# Interface mutations in a minibinder against a GreA/GreB C-terminal domain protein

The target was the transcription elongation factor GreA/GreB C-terminal domain-containing protein from Actinomycetes.

Target sequence: MAEPANLDASEKQRVKDALKAHISAQVGASDQAASSEQSGAELDQDASHSVDDLSQSDAAGELHELLEAAEDKQRADLAAIDDLDFGPKDVVEPGAVVAFGGDHYVFGVVADAFECDGVSYEGISADSPVGQVIDGMRAGESFTFNERTHRLDLVC

Starting binder sequence: SDLEVLKKIFEESISPKEELKIFKEKVKKGEFSERLKRIIKFLEEFEGGPFSSYNLQLLYQLVKRLN

Predicted starting complex, target first:
């Protein structure tokens, strides 16, 4: 079990579905947190202090930009995921699952950790610095990123 | 500037997990402006938990939009 296991097309589709669910849930949690500021005196008080701090420093504009950034990010991420071809791959390209350093990644979209079938994944985009280094590589090849050498243990 | 510090974190980190680790270290070392610290505090209170990789990604998008 030292080497990552390959994924078939069905398993890769489940990874795509888990990633979409993960991204969708993030904005839902943020909406819940905002709504809950009205539910309790202590919680209302803490949330009110945070909003008051932002209001003192042109924070109304910053809060607006924060909410727009959150919506833009979710929309862009979900669209990018929908455009990915999660069919099996033997080279690093958008839609591949890759492994290095003991971790698994979906290539083609930035995402924080999510779980599928008991395995934790993150997402890295093709246009990120590390993405540009590994794009087109195959399993077993090595790359250097910020003076550290890594081996691609899996490309599927 | 806050933007340059964040940009370097994202450019040099191999994963979202590493981004968050380095970000938290730089917050402890005081490498961000007081204005950004207030935004960080707001995001932590808004989510009701510790600062996450999602919050960091959102913070970066916000700082890019403001600059």
């Amino acid at each position: 079990m030292a080497e990552p296991a390959n994924l078939d097309a069905s398993e890769k589709q489940r990874v795509k579905d888990a990633l979409k669910a993960h991204i969708s849930a993030q904005v839902g949690a943020s909406d819940q947190a905002a709504s809950s500021e009205q539910s309790g005196a202590e919680l209302d008080q803490d949330a009110s202090h945070s909003v008051d701090d932002l209001s003192q420093s042109d924070a109304a504009g910053e809060l607006h930009e924060l909410l727009e950034a959150a919506e833009d990010k979710q929309r862009a991420d979900l669209a990018a995921i929908d455009d990915l071809d999660f069919g099996p791959k033997d080279v690093v390209e958008p839609g591949a699952v890759v492994a290095f350093g003991g971790d698994h990644y979906v290539f083609g979209v930035v995402a924080d950790a999510f779980e599928c079938d008991g395995v934790s994944y993150e997402g890295i985009s093709a246009d990120s610095p590390v993405g540009q280094v590994i794009d087109g590589m195959r399993a077993g090849e090595s790359f250097t990123f910020n003076e550290r050498t890594h081996r691609l243990d899996l490309v599927c | 500037s806050d933007l340059e510090v964040l940009k370097k974190i994202f450019e040099e980190s191999i994963s979202p997990k590493e981004e968050l680790k380095i970000f938290k270290e730089k917050v402890k070392k005081g490498e961000f402006s007081e204005r950004l610290k207030r935004i960080i505090k707001f995001l932590e209170e808004f989510e009701g938990g510790p600062f996450s990789s999602y919050n960091l990604q959102l913070l970066y998008q916000l700082v890019k939009r403001l600059n």

All structures and binding outcomes described here were computed rather than measured.

## 1. Glutamate 47 to serine and glutamine 57 to asparagine

In the starting binder, the initial reference, Glu47 grazed target Ser30, while Gln57 lay against target Lys73 and hydrogen-bonded to it. The two mutations probably left predicted binding just as tight, and neither was kept. Ser47 had no stable partner and Asn57 only brushed target Lys73 and Val110, suggesting that the hydrogen bond was dispensable.

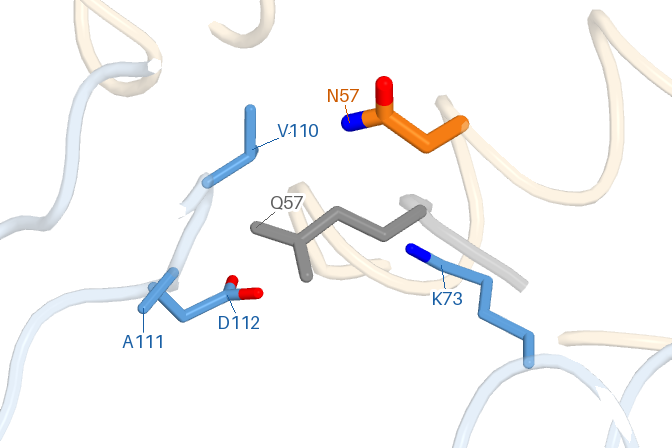
Glutamine 57 to asparagine, with the old side chain in gray, the new one in orange, and target Lys73, Val110, Ala111 and Asp112 in blue. Only one of the repeated predictions is pictured each time, with dashes for its possible hydrogen bonds; the text counts only contacts that most of the models share.

## 2. Glutamine 61 to tyrosine

Gln61, in binder helix 4, scarcely reached target Ala69. The binder bearing tyrosine was predicted to outperform the reference and replaced it. Tyr61 rested on target Lys73, whose long aliphatic stem plausibly suited an aromatic ring. The binder also shifted: its Phe10 met target Pro129, its Phe46 met Leu67 and Glu71, and its Ile14 left Val130. The benefit may therefore have extended beyond the ring itself.

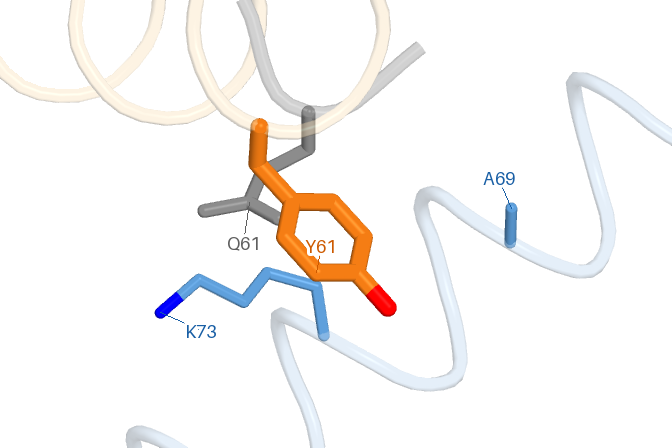
Glutamine 61 to tyrosine, beside target Ala69 and Lys73.

## 3. Isoleucine 14 to lysine and phenylalanine 42 to isoleucine

The binder's loop residue Ile14 sat among target Phe100, Phe143, Phe145 and His150, and Phe42 in helix 3 covered target Leu63, Leu66 and Leu67. This mutant was expected to be less able to bind and was discarded. Lys14 lost Phe143, while Ile42 touched only target Leu54 and Leu63. A charge in the aromatic cluster or poorer coverage of the leucines could each have been responsible.

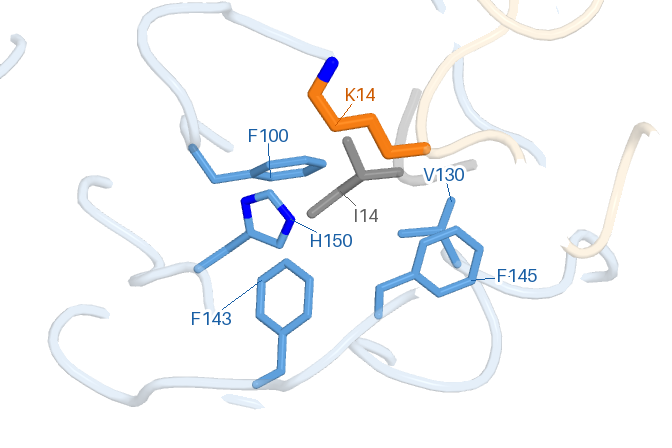
Isoleucine 14 to lysine, among target Phe100, Phe143, Phe145 and His150.

## 4. Proline 16 to histidine

Pro16 began binder helix 2, against target Glu122 and Ile124. The computed effect of histidine was unfavorable, so proline stayed. His16 touched target Val110 and hydrogen-bonded to the Ser125 backbone, but binder Phe10, Ser15 and Phe46 lost contacts. Proline's rigidity may have helped position the preceding loop.

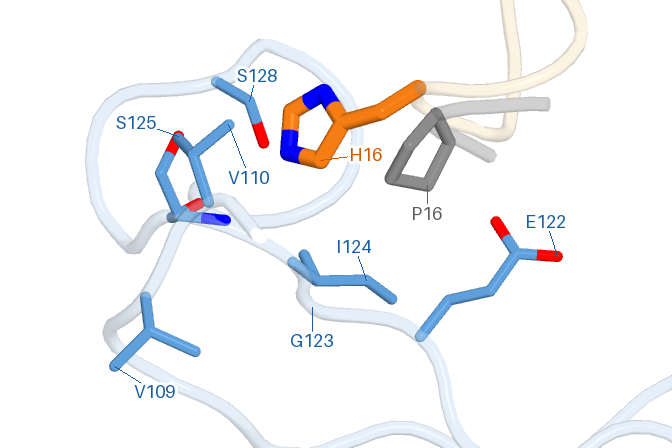
Proline 16 to histidine, near target Val110, Glu122, Ile124 and Ser125.

## 5. Lysine 17 to asparagine and arginine 65 to tyrosine

Binder Lys17 met target Glu122 through packing and a backbone hydrogen bond, and Arg65 lay on target Ala69. The mutant's modelled interface was likely worse than that of the reference, which was retained. Asn17 kept only the hydrogen bond, while Tyr65 touched target Glu65 and Ala69. Removing positive charges near acidic surfaces may have hurt, although neither mutation was tested alone.

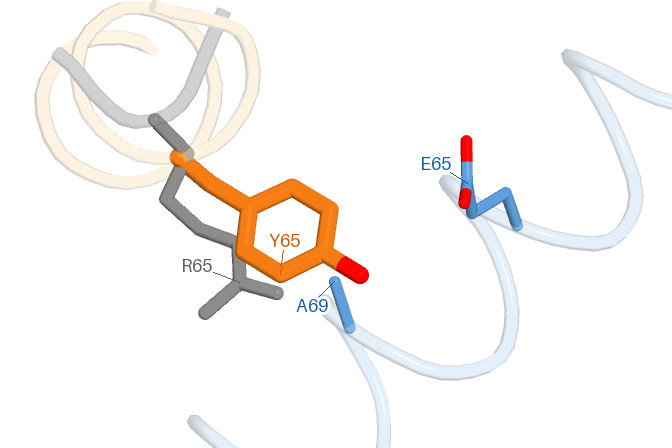
Arginine 65 to tyrosine, beside target Glu65 and Ala69.

## 6. Phenylalanine 42 to tyrosine and glutamate 45 to asparagine

Binder Phe42 covered the target's leucine patch, and Glu45 lay near the similarly charged target Glu37. Together, the mutations probably left predicted affinity about the same, and they were not adopted. Tyr42 held target Leu63 and Leu67 but not Leu66, and Asn45 made no lasting contact. Reduced repulsion may have offset poorer packing, or both changes may have mattered little.

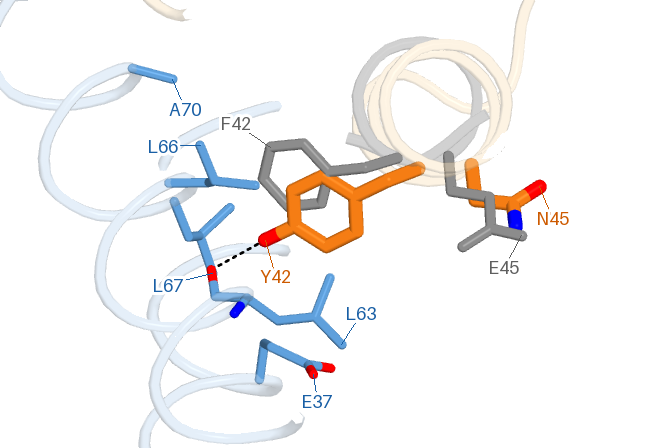
Phenylalanine 42 to tyrosine and glutamate 45 to asparagine, with target Glu37, Leu63, Leu66 and Leu67.

## 7. Glutamate 47 to serine and arginine 65 to lysine

Binder Glu47 skimmed target Gln26, Ala29, Ser30 and Gln74, while Arg65 rested on target Ala69. The binder bearing both mutations outperformed the reference in the predictions and succeeded it. Ser47 grazed Ser30, and Lys65 preserved both the positive charge and the Ala69 contact. Elsewhere, binder Phe42 gained target Ala70 and binder Tyr54 gained Ala111 and Asp112, although Pro16 left target Ile124. Smaller side chains perhaps allowed closer seating, but neither mutation could be credited separately.

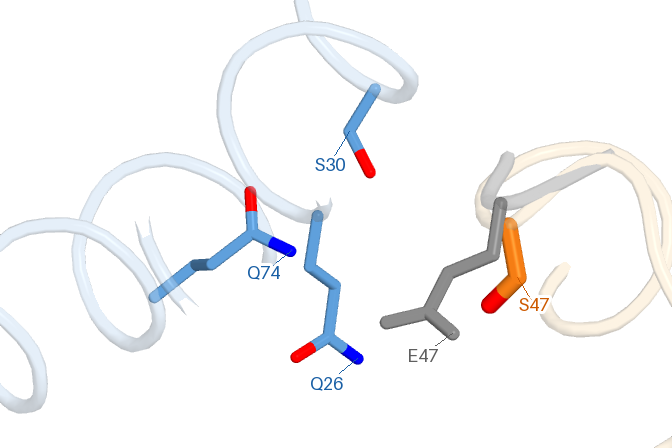
Glutamate 47 to serine, near target Gln26, Ser30 and Gln74.

## 8. Serine 15 to proline

Ser15, in the binder's loop, leaned on target Tyr105. The proline mutant was expected to be far less able to bind and was rejected. Pro15 touched target Val130 instead, and neighboring Ile14 lost target Phe143. Proline's restricted backbone probably distorted the loop, a cost that new salt bridges elsewhere did not repay.

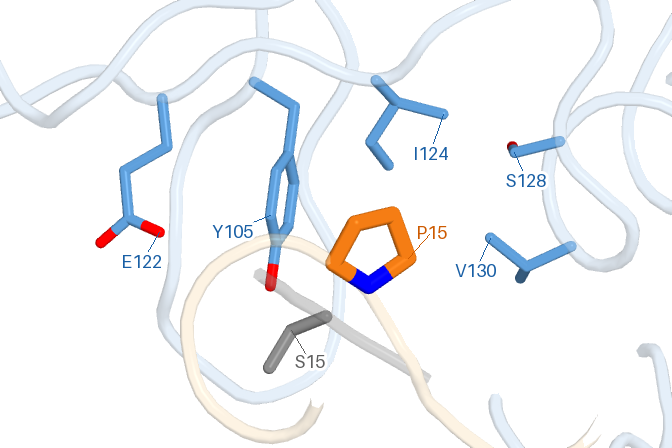
Serine 15 to proline, with target Tyr105, Ile124 and Val130.

## 9. Proline 16 to arginine

Binder Pro16 now contacted target Tyr105 and Glu122. The computed effect of arginine was strongly unfavorable, and the reference stood. Arg16 stayed against Glu122 and added a backbone hydrogen bond, but lost Tyr105. These modest changes hardly explained so large a decline, which may have reflected lost rigidity at the start of the helix.

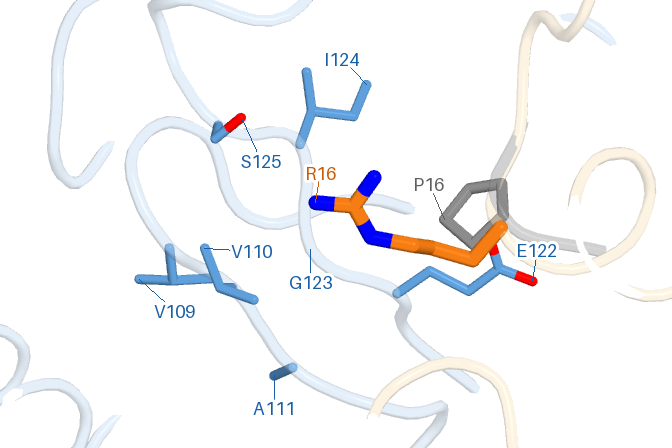
Proline 16 to arginine, near target Val110, Glu122 and Ile124.

## 10. Proline 16 to asparagine

The same proline, against target Tyr105 and Glu122, was replaced by a small polar residue. The modelled interface was likely worse than that of the reference, and the mutation was dropped. Asn16 formed hydrogen bonds with target Ala111, Glu122 and Gly123, but binder Ile14, Ser15 and Lys17 lost target Phe143, Tyr105 and Asp103, respectively. The added bonds apparently could not compensate for disturbing these neighbors.

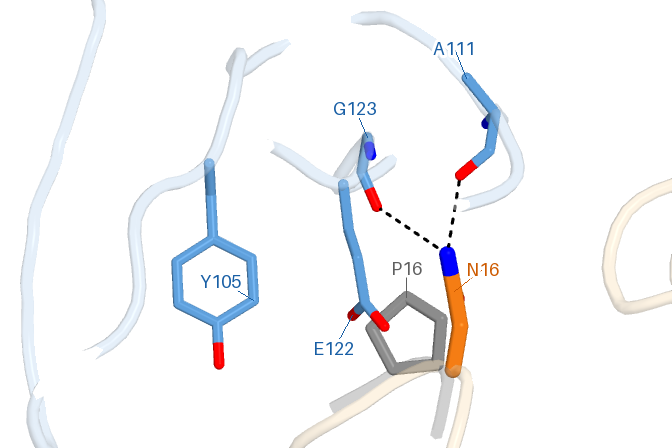
Proline 16 to asparagine, with target Tyr105, Ala111, Glu122 and Gly123.

## 11. Glutamate 11 to alanine

Glu11, in binder helix 1, lightly touched target Pro129 and Phe145. Alanine probably left predicted binding just as tight and was not carried forward. Ala11 made the same marginal contacts, consistent with a peripheral position.

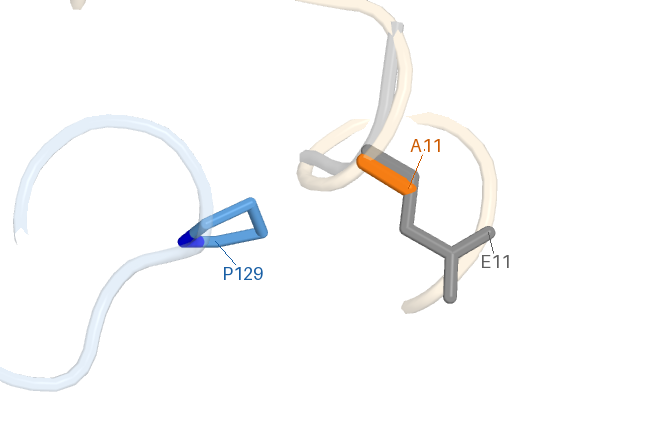
Glutamate 11 to alanine, beside target Pro129.

## 12. Glutamate 12 to aspartate

Binder Glu12 brushed target Phe145 and Asn146. The binder bearing aspartate was predicted to perform like the reference, which remained in place. Asp12 made a backbone hydrogen bond to Asn146, as glutamate had in the starting design, so side-chain length seemed unimportant.

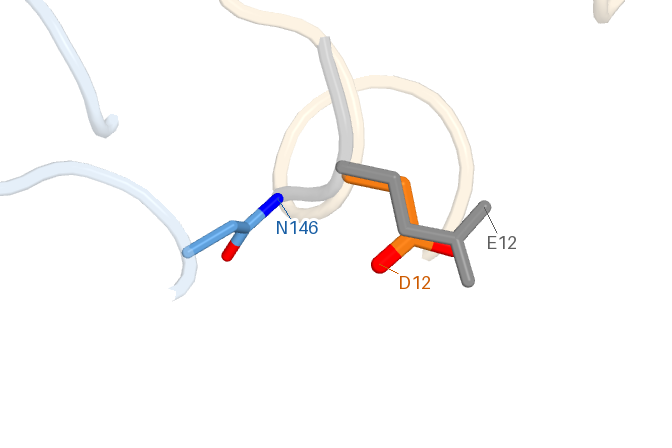
Glutamate 12 to aspartate, beside target Asn146.

## 13. Tyrosine 54 to histidine

Tyr54, in binder helix 4, nestled against target Gln74, Asp77, Val110, Ala111 and Asp112, hydrogen-bonding to both aspartates. The histidine mutant was expected to be less able to bind and was set aside. His54 preserved the hydrogen bonds but lost the packing, suggesting that the larger ring's bulk mattered.

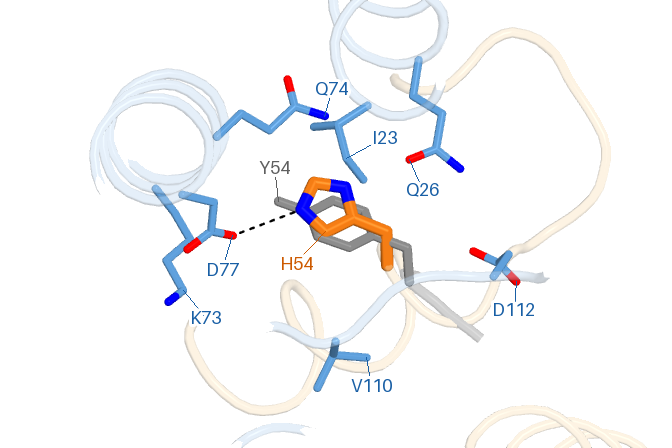
Tyrosine 54 to histidine, among target Gln74, Asp77, Val110 and Asp112.

## 14. Serine 53 to alanine and glutamine 57 to asparagine

Binder Ser53 made a backbone hydrogen bond to target Asp112, and Gln57 lay on target Val110. The pair's computed effect was favorable, making this mutant the reference. Both contacts persisted, while others disappeared, including the salt bridge from binder Lys17 to target Asp103. The contacts thus did not explain the gain. Asn57 had appeared in the neutral first mutant, but with another partner and background, so Ala53 could not be given sole credit.

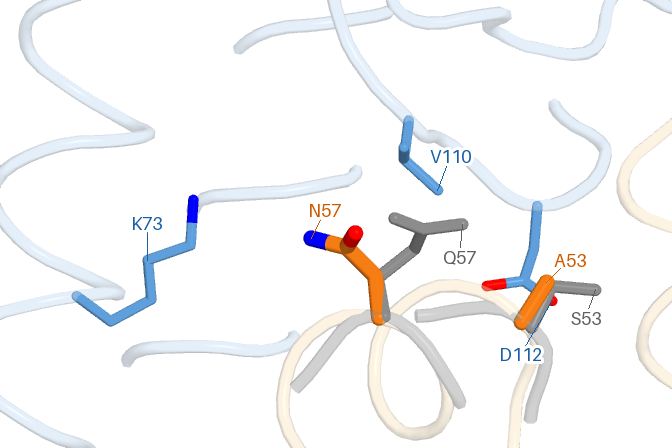
Serine 53 to alanine and glutamine 57 to asparagine, near target Lys73, Val110 and Asp112.

## 15. Phenylalanine 46 to serine and tyrosine 54 to asparagine

Binder Phe46 lay among target Ser30, Ala34, Leu67, Ala70 and Gln74, while Tyr54 engaged target Gln26, Gln74, Asp77 and Asp112. The modelled interface was likely worse than that of the reference, so both rings were retained. Ser46 offered only backbone hydrogen bonds to target Ser30 and Glu37, and Asn54 bonded to target Gln26 and touched Val110. Small polar residues probably could not replace the aromatic packing, though their separate costs were unresolved.

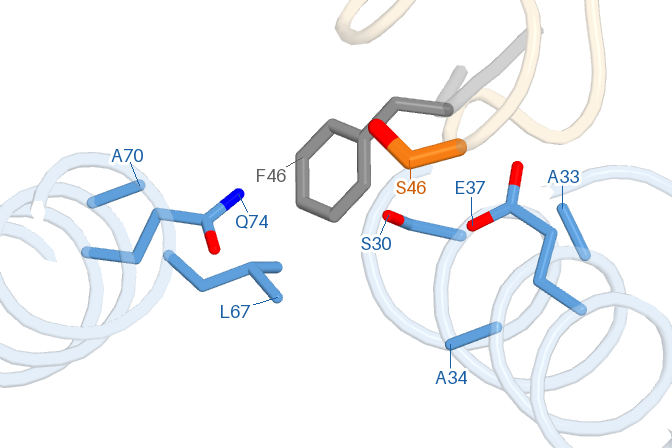
Phenylalanine 46 to serine, among target Ser30, Ala34, Glu37, Leu67 and Ala70.

## 16. Proline 16 to lysine

In this reference, binder Pro16 rested on target Glu122. Lysine probably weakened predicted binding and was not kept. Lys16 gained a backbone hydrogen bond to Glu122, but binder Lys17 lost its own, and Ser15 left target Tyr105. Backbone shape again seemed to matter more than placing a positive charge beside the glutamate.

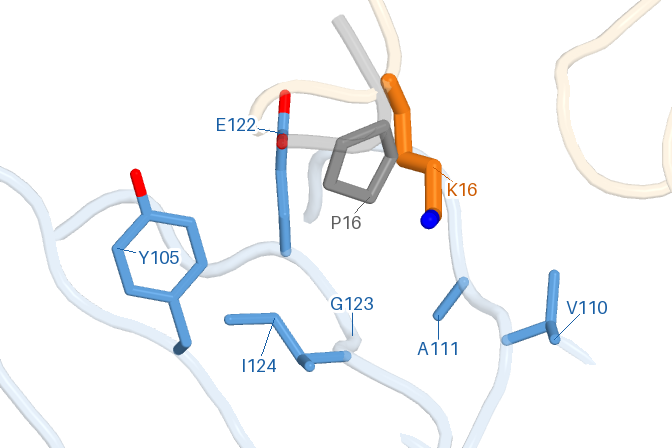
Proline 16 to lysine, with target Tyr105, Glu122 and Ile124.

## 17. Serine 52 to glutamate

Ser52, in the loop before binder helix 4, grazed target Gln26 and Asp112. The binder bearing glutamate was predicted to perform like the reference and did not replace it. Glu52 hydrogen-bonded to Gln26 but pressed its negative charge against Asp112, and the two effects may have cancelled.

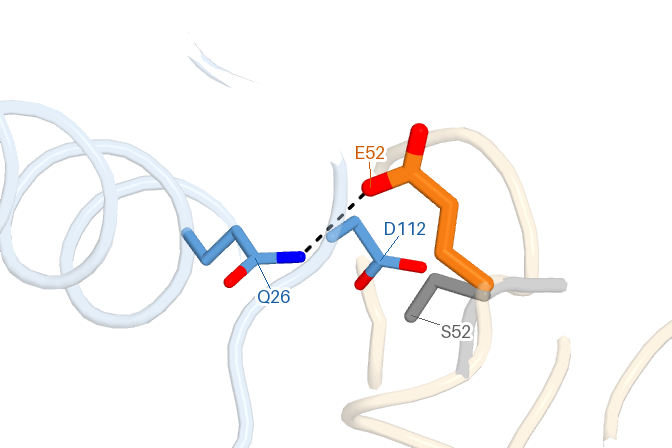
Serine 52 to glutamate, beside target Gln26 and Asp112.

## The final design and the target's preferences

The best design was mutant 14, which was predicted to bind far better than the start. It carried Ser47, Ala53, Asn57, Tyr61 and Lys65.

Final binder sequence: SDLEVLKKIFEESISPKEELKIFKEKVKKGEFSERLKRIIKFLEEFSGGPFSAYNLNLLYYLVKKLN

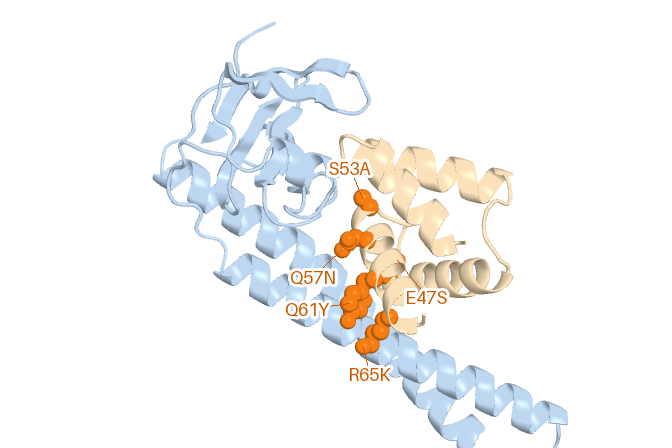
The final complex, with the target in pale blue, the binder in pale orange, and side chains differing from the start as orange spheres.

The predictions favored large aromatic side chains against the target's helices: binder Phe42 on the leucine patch, Phe46 between Ser30 and Leu67, Tyr54 beside Gln74 and Asp77, and Tyr61 on Lys73. Binder Leu58, Leu62 and Leu66 completed this face but were never varied. Against the target's strands, the preferred arrangement was a hydrophobic Ile14 in the aromatic cluster, Ser15 on target Tyr105, and a rigid Pro16 at target Glu122.

Around these anchors, Ser47 with Lys65 and Ala53 with Asn57 were favored as pairs, whereas binder positions 11, 12 and 52 tolerated the changes tried. The predictions argued against replacing Pro16, introducing proline at 15, or shrinking Tyr54. Less certainly, since the mutations were paired, they also disfavored charge at 14, loss of the rings at 42 and 46, and removal of the positive charges at 17 and 65. Overall, they rewarded preserved packing and loop geometry more consistently than added hydrogen bonds or salt bridges.